Designing a nanobody against a LexA family protein

The target is a LexA family protein from Enterobacteriaceae, possibly a single domain of it: AEFEGKLVTNMRRVPVISWVQAGQFTECRAAEVFSEVDKWVDTSLKIGDNSFALEVKGDSMTNPNGLPTIPEGATVIVDPDAEPRHGKIVIARLDGTNEATVKKLVIDGPQKFLVPLNPRYPNIPINGNCLIIGVVKGVHYEL

The starting nanobody, numbered sequentially like the target rather than by an antibody scheme: DVQLQASGGGSVQAGGSLRLSCVASQNISKFNRLGWYRQVPGSQRERVALIHWEFPNYAGSVEGRFTISRDNAKNSIYLQMNNLKPEDSAVYYCRATGKGSYWGQGTQVTVSS

In silico complex, binder last:
Amino acid sequence: AEFEGKLVTNMRRVPVISWVQAGQFTECRAAEVFSEVDKWVDTSLKIGDNSFALEVKGDSMTNPNGLPTIPEGATVIVDPDAEPRHGKIVIARLDGTNEATVKKLVIDGPQKFLVPLNPRYPNIPINGNCLIIGVVKGVHYEL
Amino acid sequence: DVQLQASGGGSVQAGGSLRLSCVASQNISKFNRLGWYRQVPGSQRERVALIHWEFPNYAGSVEGRFTISRDNAKNSIYLQMNNLKPEDSAVYYCRATGKGSYWGQGTQVTVSS
Repeated sequence: AEFEGKLVTNMRRVPVISWVQAGQFTECRAAEVFSEVDKWVDTSLKIGDNSFALEVKGDSMTNPNGLPTIPEGATVIVDPDAEPRHGKIVIARLDGTNEATVKKLVIDGPQKFLVPLNPRYPNIPINGNCLIIGVVKGVHYEL
Repeated sequence: DVQLQASGGGSVQAGGSLRLSCVASQNISKFNRLGWYRQVPGSQRERVALIHWEFPNYAGSVEGRFTISRDNAKNSIYLQMNNLKPEDSAVYYCRATGKGSYWGQGTQVTVSS
């Protein structure tokens, strides 16, 4: 049923932020911290209140062997409050850098890695050397 | 409304060790980020160590010397600080983040040369 006159779409609006802004993210909500955001995307994904979007740069997540793939120019929707589990695509910042990056999280017993979907790029062992920013919940791109 | 009580600060000579403890009033397993921050007068609080779920991270200035840990059974977060330096002197605060963000009261660490 329609309630309070609003359309029953379950659409959410999330801010598009820069990779530098994502790298500075700790626990602040993106809309409150980045109040001067001038681009927003709508999504029907089930995501937390602190979610944001990033536009993919580079080809480290371009998978030449099929799916999944996240090509340059795609928009990823990120939930910083979702639990990062094996096999999820995550946003992380490596120590010594000021920009976030997007990689697949791989957990193999005690060993953990950030893995690009493009095998031309190296895996990155996780051993206290990065900050996990959030989990990618969806990917959008336009042809 | 979660209460966090930090303790374990004190005075120590350079090269020494301290262990900070932070006890939560609720089950800490429900928080997705647990951490330690520090502040000197006139500066902003800075992250010292953070556990995001099961993934620890350390500020570069403390890497290899400090270890963050958690004990869910005791609702406690710890910071083991080894090889302390005078620049580690600060008020240390624990923090827990989930649906809300909660800070402990500070505990003073003073490292003399």

Every structure here, and every gain, loss or lack of change in binding, is computed rather than measured.

Q: What happens when the binder takes three CDR2 mutations together, Trp53 to Arg, Asn57 to Tyr and Tyr58 to Asn?

A: The candidate is a poorer predicted binder than the starting design, which remains the template for further mutations. Trp53 originally rests against target Glu83 and Pro84, while Tyr58 only grazes the target. Asn57 hydrogen-bonds to target Asp95 and the Cys130 backbone and touches Leu131. The mutant cannot be placed reliably on the target, so its contacts are unknown, and no single mutation can be blamed.

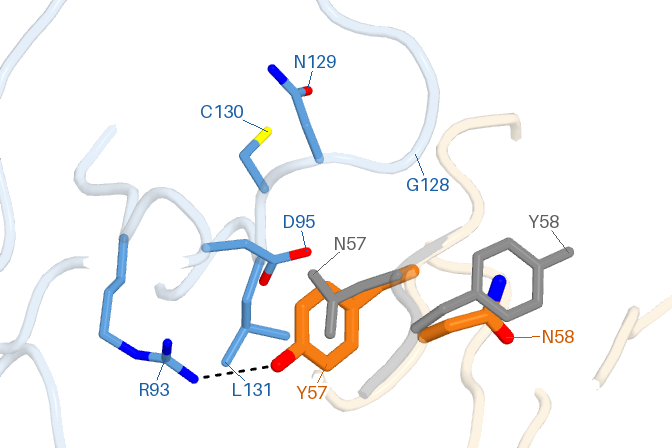
Binder Asn57 to Tyr and Tyr58 to Asn near target Asp95, Gly128, Cys130 and Leu131, with old side chains gray, new ones orange and target residues blue. Each close-up shows one of several predicted models, with close polar atoms joined by dashes; the text goes by what most predictions agree on, which may be fewer bonds.

Q: How does Lys99 to Arg, in the binder's CDR3, fare?

A: It is predicted to be neutral, and the template keeps Lys99. Neither side chain makes lasting contact with the target, and the positive charge is conserved.

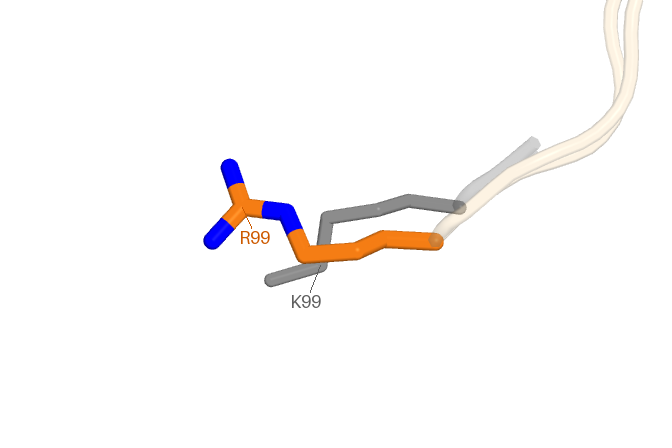
Binder Lys99 to Arg, with no target residue near enough to draw.

Q: What about Arg95 to Trp, also in CDR3?

A: Predicted binding is essentially unchanged, so Arg95 stays. The arginine has no consistent partner in this template, and the tryptophan only brushes target Glu27. Its large ring apparently finds little surface to cover.

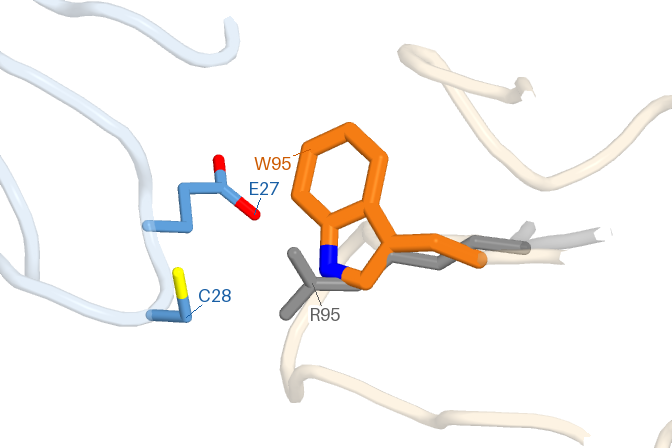
Binder Arg95 to Trp beside target Glu27 and Cys28.

Q: What is the effect of Arg33 to Ile in the binder's CDR1?

A: It is predicted to weaken binding and is not kept. Arg33 forms a salt bridge with target Asp81 and hydrogen-bonds to the backbone of Pro80 and Ile133. Isoleucine's short hydrocarbon side chain can do neither, which may explain why no dependable binding arrangement emerges.

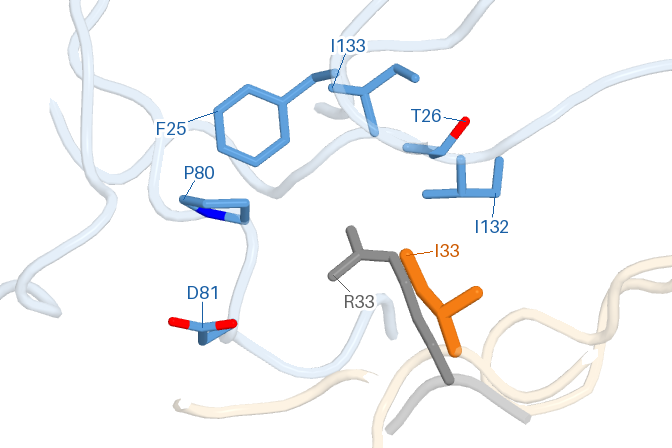
Binder Arg33 to Ile near target Pro80, Asp81, Ile132 and Ile133.

Q: How does the binder respond to Ser101 to Asp in CDR3?

A: Predicted binding is improved, and this candidate becomes the template. The serine has no persistent target contact, whereas the aspartate comes just within reach of target Arg29. Attraction between opposite charges is a plausible cause, although the contact is too faint to establish it.

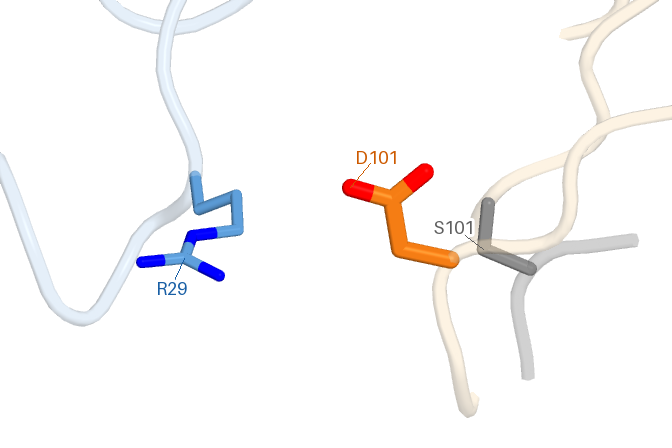
Binder Ser101 to Asp beside target Arg29.

Q: With Asp101 in place, what does binder Lys99 to Arg do?

A: Again the mutation is predicted to be neutral, and it is left out. Neither residue engages the target in this setting.

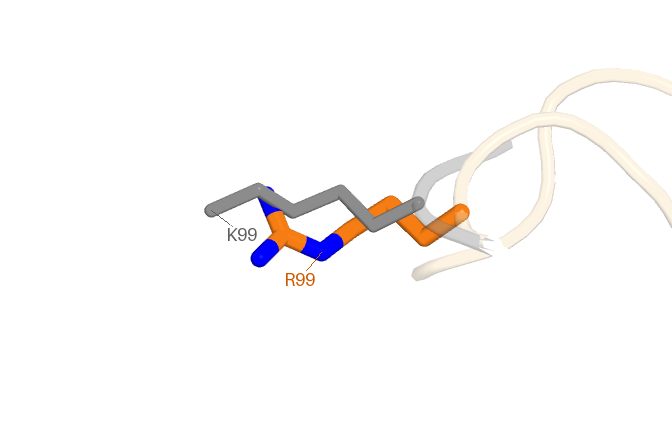
Binder Lys99 to Arg, with no target residue in drawing range.

Q: What follows from Trp53 to Tyr in CDR2?

A: This candidate is a better predicted binder, and Tyr53 joins the template. Like the tryptophan, it lies against target Ala82, Glu83 and Pro84, but it adds a hydrogen bond to the Asp81 backbone. The site seems to suit a ring that covers this loop while offering a hydroxyl to its main chain.

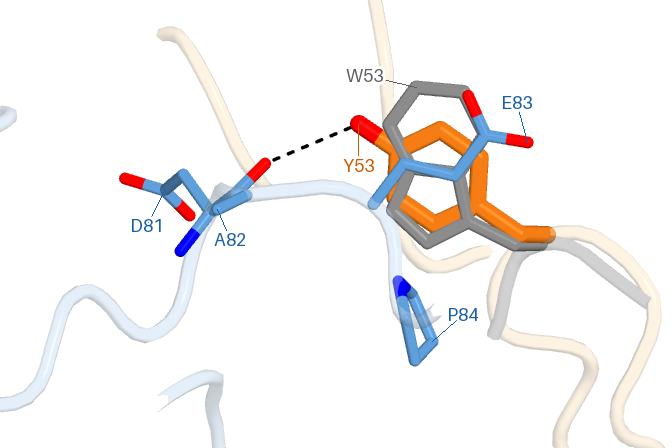
Binder Trp53 to Tyr beside target Asp81, Ala82, Glu83 and Pro84.

Q: And Gly100 to Tyr in CDR3?

A: The mutation is predicted to be deleterious, so Gly100 stays. Neither residue holds a contact with the target, leaving the loss unexplained by the interface. The binder's loop may need a backbone shape that glycine adopts more easily.

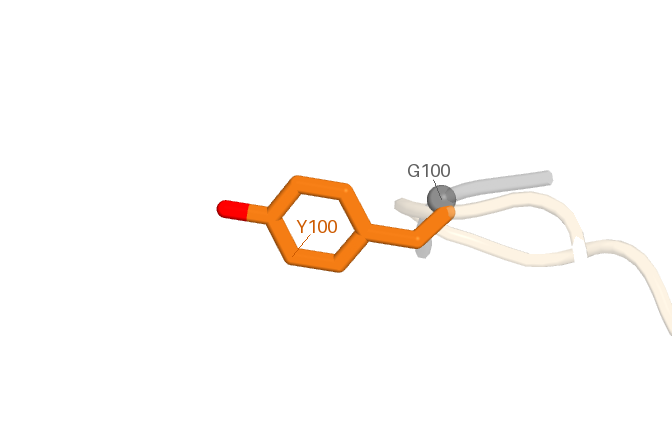
Binder Gly100 to Tyr, with no target residue close enough to show.

Q: What comes of combining Ser29 to Thr and Asn32 to Ser in CDR1 with Pro56 to Ile in CDR2?

A: Together they are predicted to strengthen binding, and all three enter the template. Binder position 29 stays clear of the target, Ser32 keeps the asparagine's hydrogen bond and close fit to target Asp81, and Ile56 gives up the proline's faint touch on Gly128.

The larger shifts are elsewhere. Binder Arg33 regains the Asp81 salt bridge seen in the starting design, framework Tyr37 hydrogen-bonds to the target's Thr26 backbone, and binder Leu50 settles against Thr26. Meanwhile binder Glu54 loses a backbone hydrogen bond to target Lys112, and binder Asn57 loses its bond to Asp95 and its packing with Cys130. The nanobody may sit a little differently, but no one mutation can be credited.

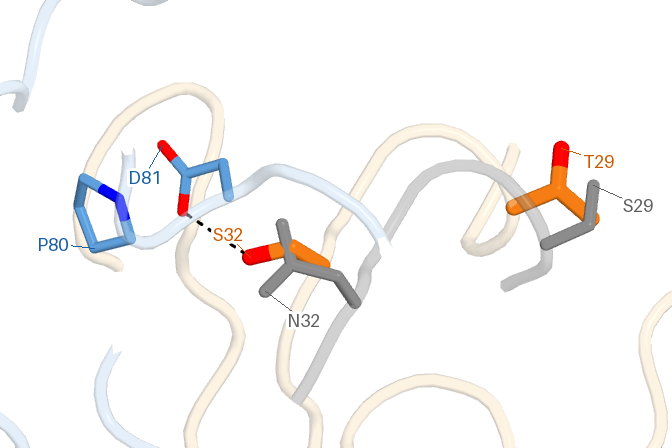
Binder Asn32 to Ser and Ser29 to Thr, shown with target Pro80 and Asp81.

Q: What if binder Ser32 is now mutated to Tyr?

A: Predicted binding is greatly reduced, and Ser32 is retained. Tyrosine still touches and hydrogen-bonds to target Asp81, but binder Arg33 loses its salt bridge there, Tyr53 loses its backbone hydrogen bond, and Leu50 leaves target Thr26. New contacts with target Glu27, Lys112 and Ile132 do not compensate. The ring probably crowds a spot where the smaller serine and asparagine fit.

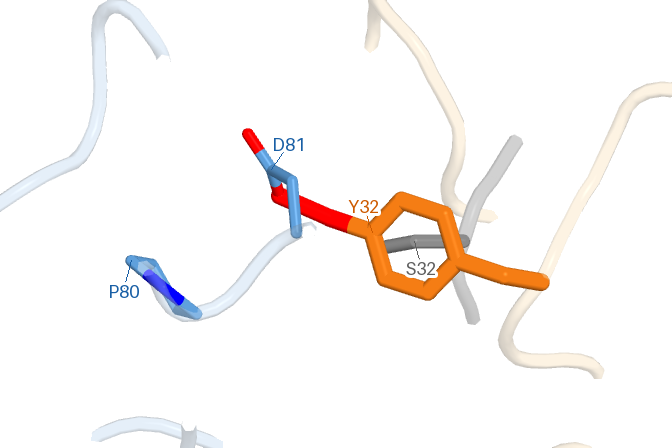
Binder Ser32 to Tyr beside target Pro80 and Asp81.

Q: How does His52 to Trp in the binder's CDR2 turn out?

A: The candidate is a much poorer predicted binder, so His52 stays. Tryptophan keeps the histidine's contacts with target Pro84 and Ile132, reaches Gly134 and Val135, and hydrogen-bonds to the Pro80 backbone. However, binder Arg33 loses the Asp81 salt bridge, and binder Gly98 loses a backbone hydrogen bond to target Asn50. The extra bulk seems to win local contacts by disturbing more valuable ones.

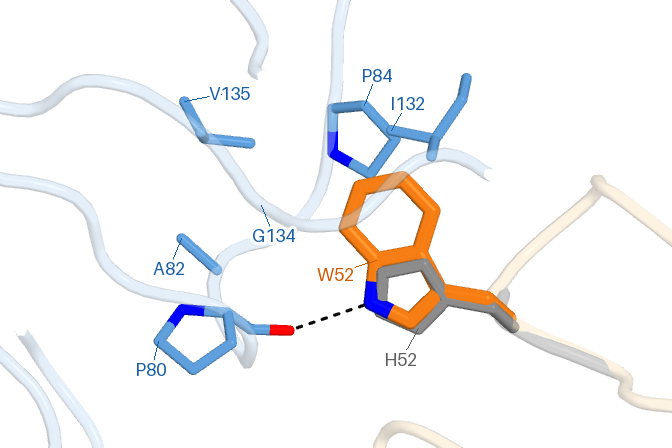
Binder His52 to Trp among target Pro80, Pro84, Ile132, Gly134 and Val135.

Q: What do binder Arg33 to Tyr, Phe55 to Tyr and Tyr58 to Trp do together?

A: They are predicted to be strongly deleterious, and none is adopted. Tyr33 preserves the arginine's contact with target Thr26 and its backbone hydrogen bonds to Pro80, Ile132 and Ile133, but cannot form the salt bridge. Tyr55 keeps the phenylalanine's contacts with target Pro84, Leu105, Lys112 and Ile132 and adds a hydrogen bond to the Pro84 backbone. Trp58 sits more firmly against target Gly128.

Elsewhere, binder Asn57 regains packing with target Cys130, but Tyr37 and Leu50 lose their contacts with target Thr26, and framework Arg47 leaves target Leu131. The missing charge is a likely contributor, though this candidate cannot separate the three mutations.

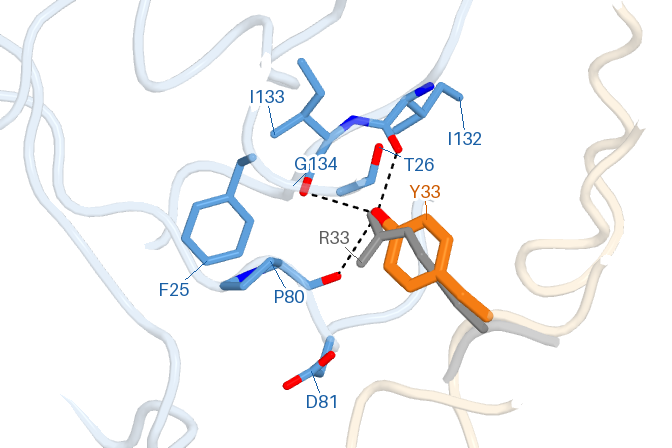
Binder Arg33 to Tyr near target Thr26, Pro80, Asp81, Ile132 and Ile133.

Q: What does Glu54 to Ser in CDR2 do?

A: It leaves predicted binding about the same, and the template keeps Glu54. The glutamate has no stable partner here, and serine only skims target Lys112, suggesting that the negative charge contributes little.

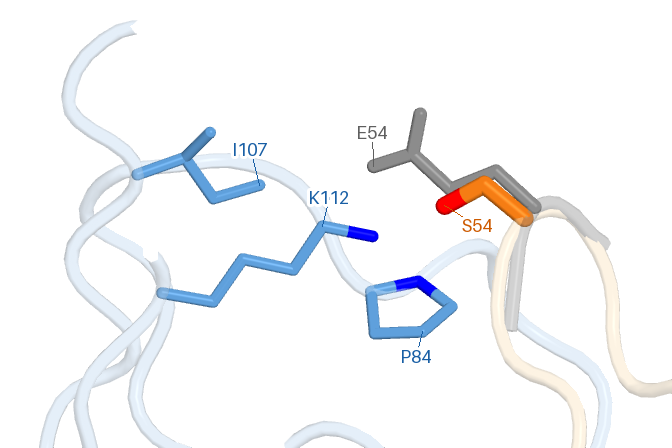
Binder Glu54 to Ser near target Pro84, Ile107 and Lys112.

Q: And binder Glu54 to Thr?

A: This too is predicted to be neutral and is not carried forward. Threonine makes only glancing contact with target Lys112, while binder Tyr53 loses its packing with target Asp81 at no evident cost.

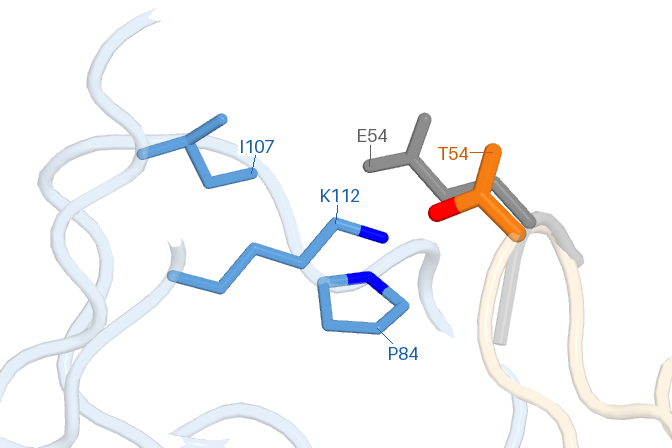
Binder Glu54 to Thr near target Pro84, Ile107 and Lys112.

Q: What does binder Arg33 to Tyr do on its own?

A: Predicted binding is reduced, so Arg33 remains. The backbone hydrogen bonds and Thr26 contact again survive, while the Asp81 salt bridge goes. Binder Thr97 gains contact with target Arg29, but Tyr37 and Arg95 lose hydrogen bonds to the target backbone at Thr26 and Cys28, and Tyr53 no longer nestles against Asp81. Since isoleucine also fares worse, the positive charge probably matters. The triple mutant's larger loss suggests that Tyr55, Trp58 or both add a penalty alongside Tyr33.

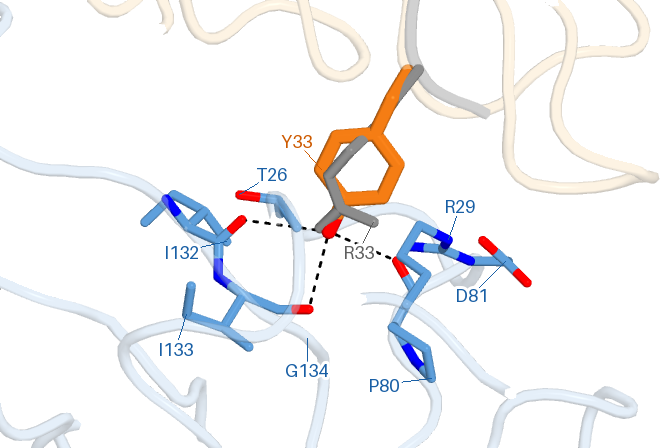
Binder Arg33 to Tyr near target Thr26, Arg29, Pro80, Asp81 and Ile133.

The best design overall carries Ser29 to Thr, Asn32 to Ser, Trp53 to Tyr, Pro56 to Ile and Ser101 to Asp. It is a far better predicted binder than the starting nanobody, with a confidently modelled interface.

Its sequence is: DVQLQASGGGSVQAGGSLRLSCVASQNITKFSRLGWYRQVPGSQRERVALIHYEFINYAGSVEGRFTISRDNAKNSIYLQMNNLKPEDSAVYYCRATGKGDYWGQGTQVTVSS

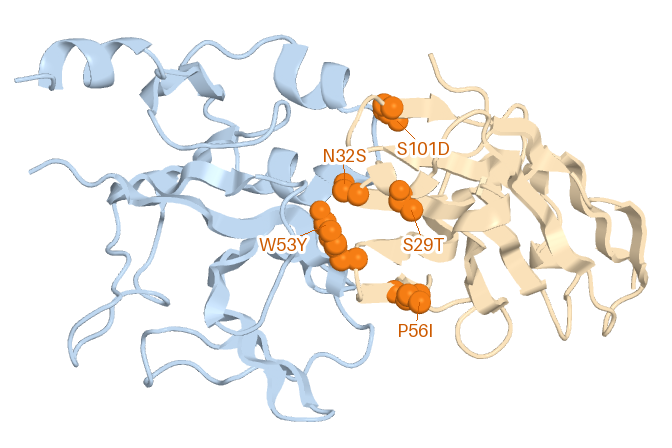
The final complex, with the target pale blue, the binder pale orange and side chains that differ from the start as orange spheres.

The predictions favor a binder organized around target Asp81: arginine at binder position 33 for the salt bridge, a small polar residue at 32, and tyrosine at 53 to cover Ala82 to Pro84 and bond to the backbone. Beside them, binder His52 and Phe55 supply rings for target Pro84 and Ile132, and Asn57 bonds to the Cys130 backbone.

Along target Thr26 to Ala30, the final model favors hydrogen bonds to the main chain, from binder Tyr37, Arg95 and Asp101, although position 95 tolerates tryptophan in the starting design. Binder positions 54 and 99 appear indifferent to the mutations tried.

The predictions argue against losing the charge at binder position 33, adding bulk at 32 or 52, and replacing Gly100 with tyrosine. Extra contacts do not pay in these models when they cost the Asp81 salt bridge.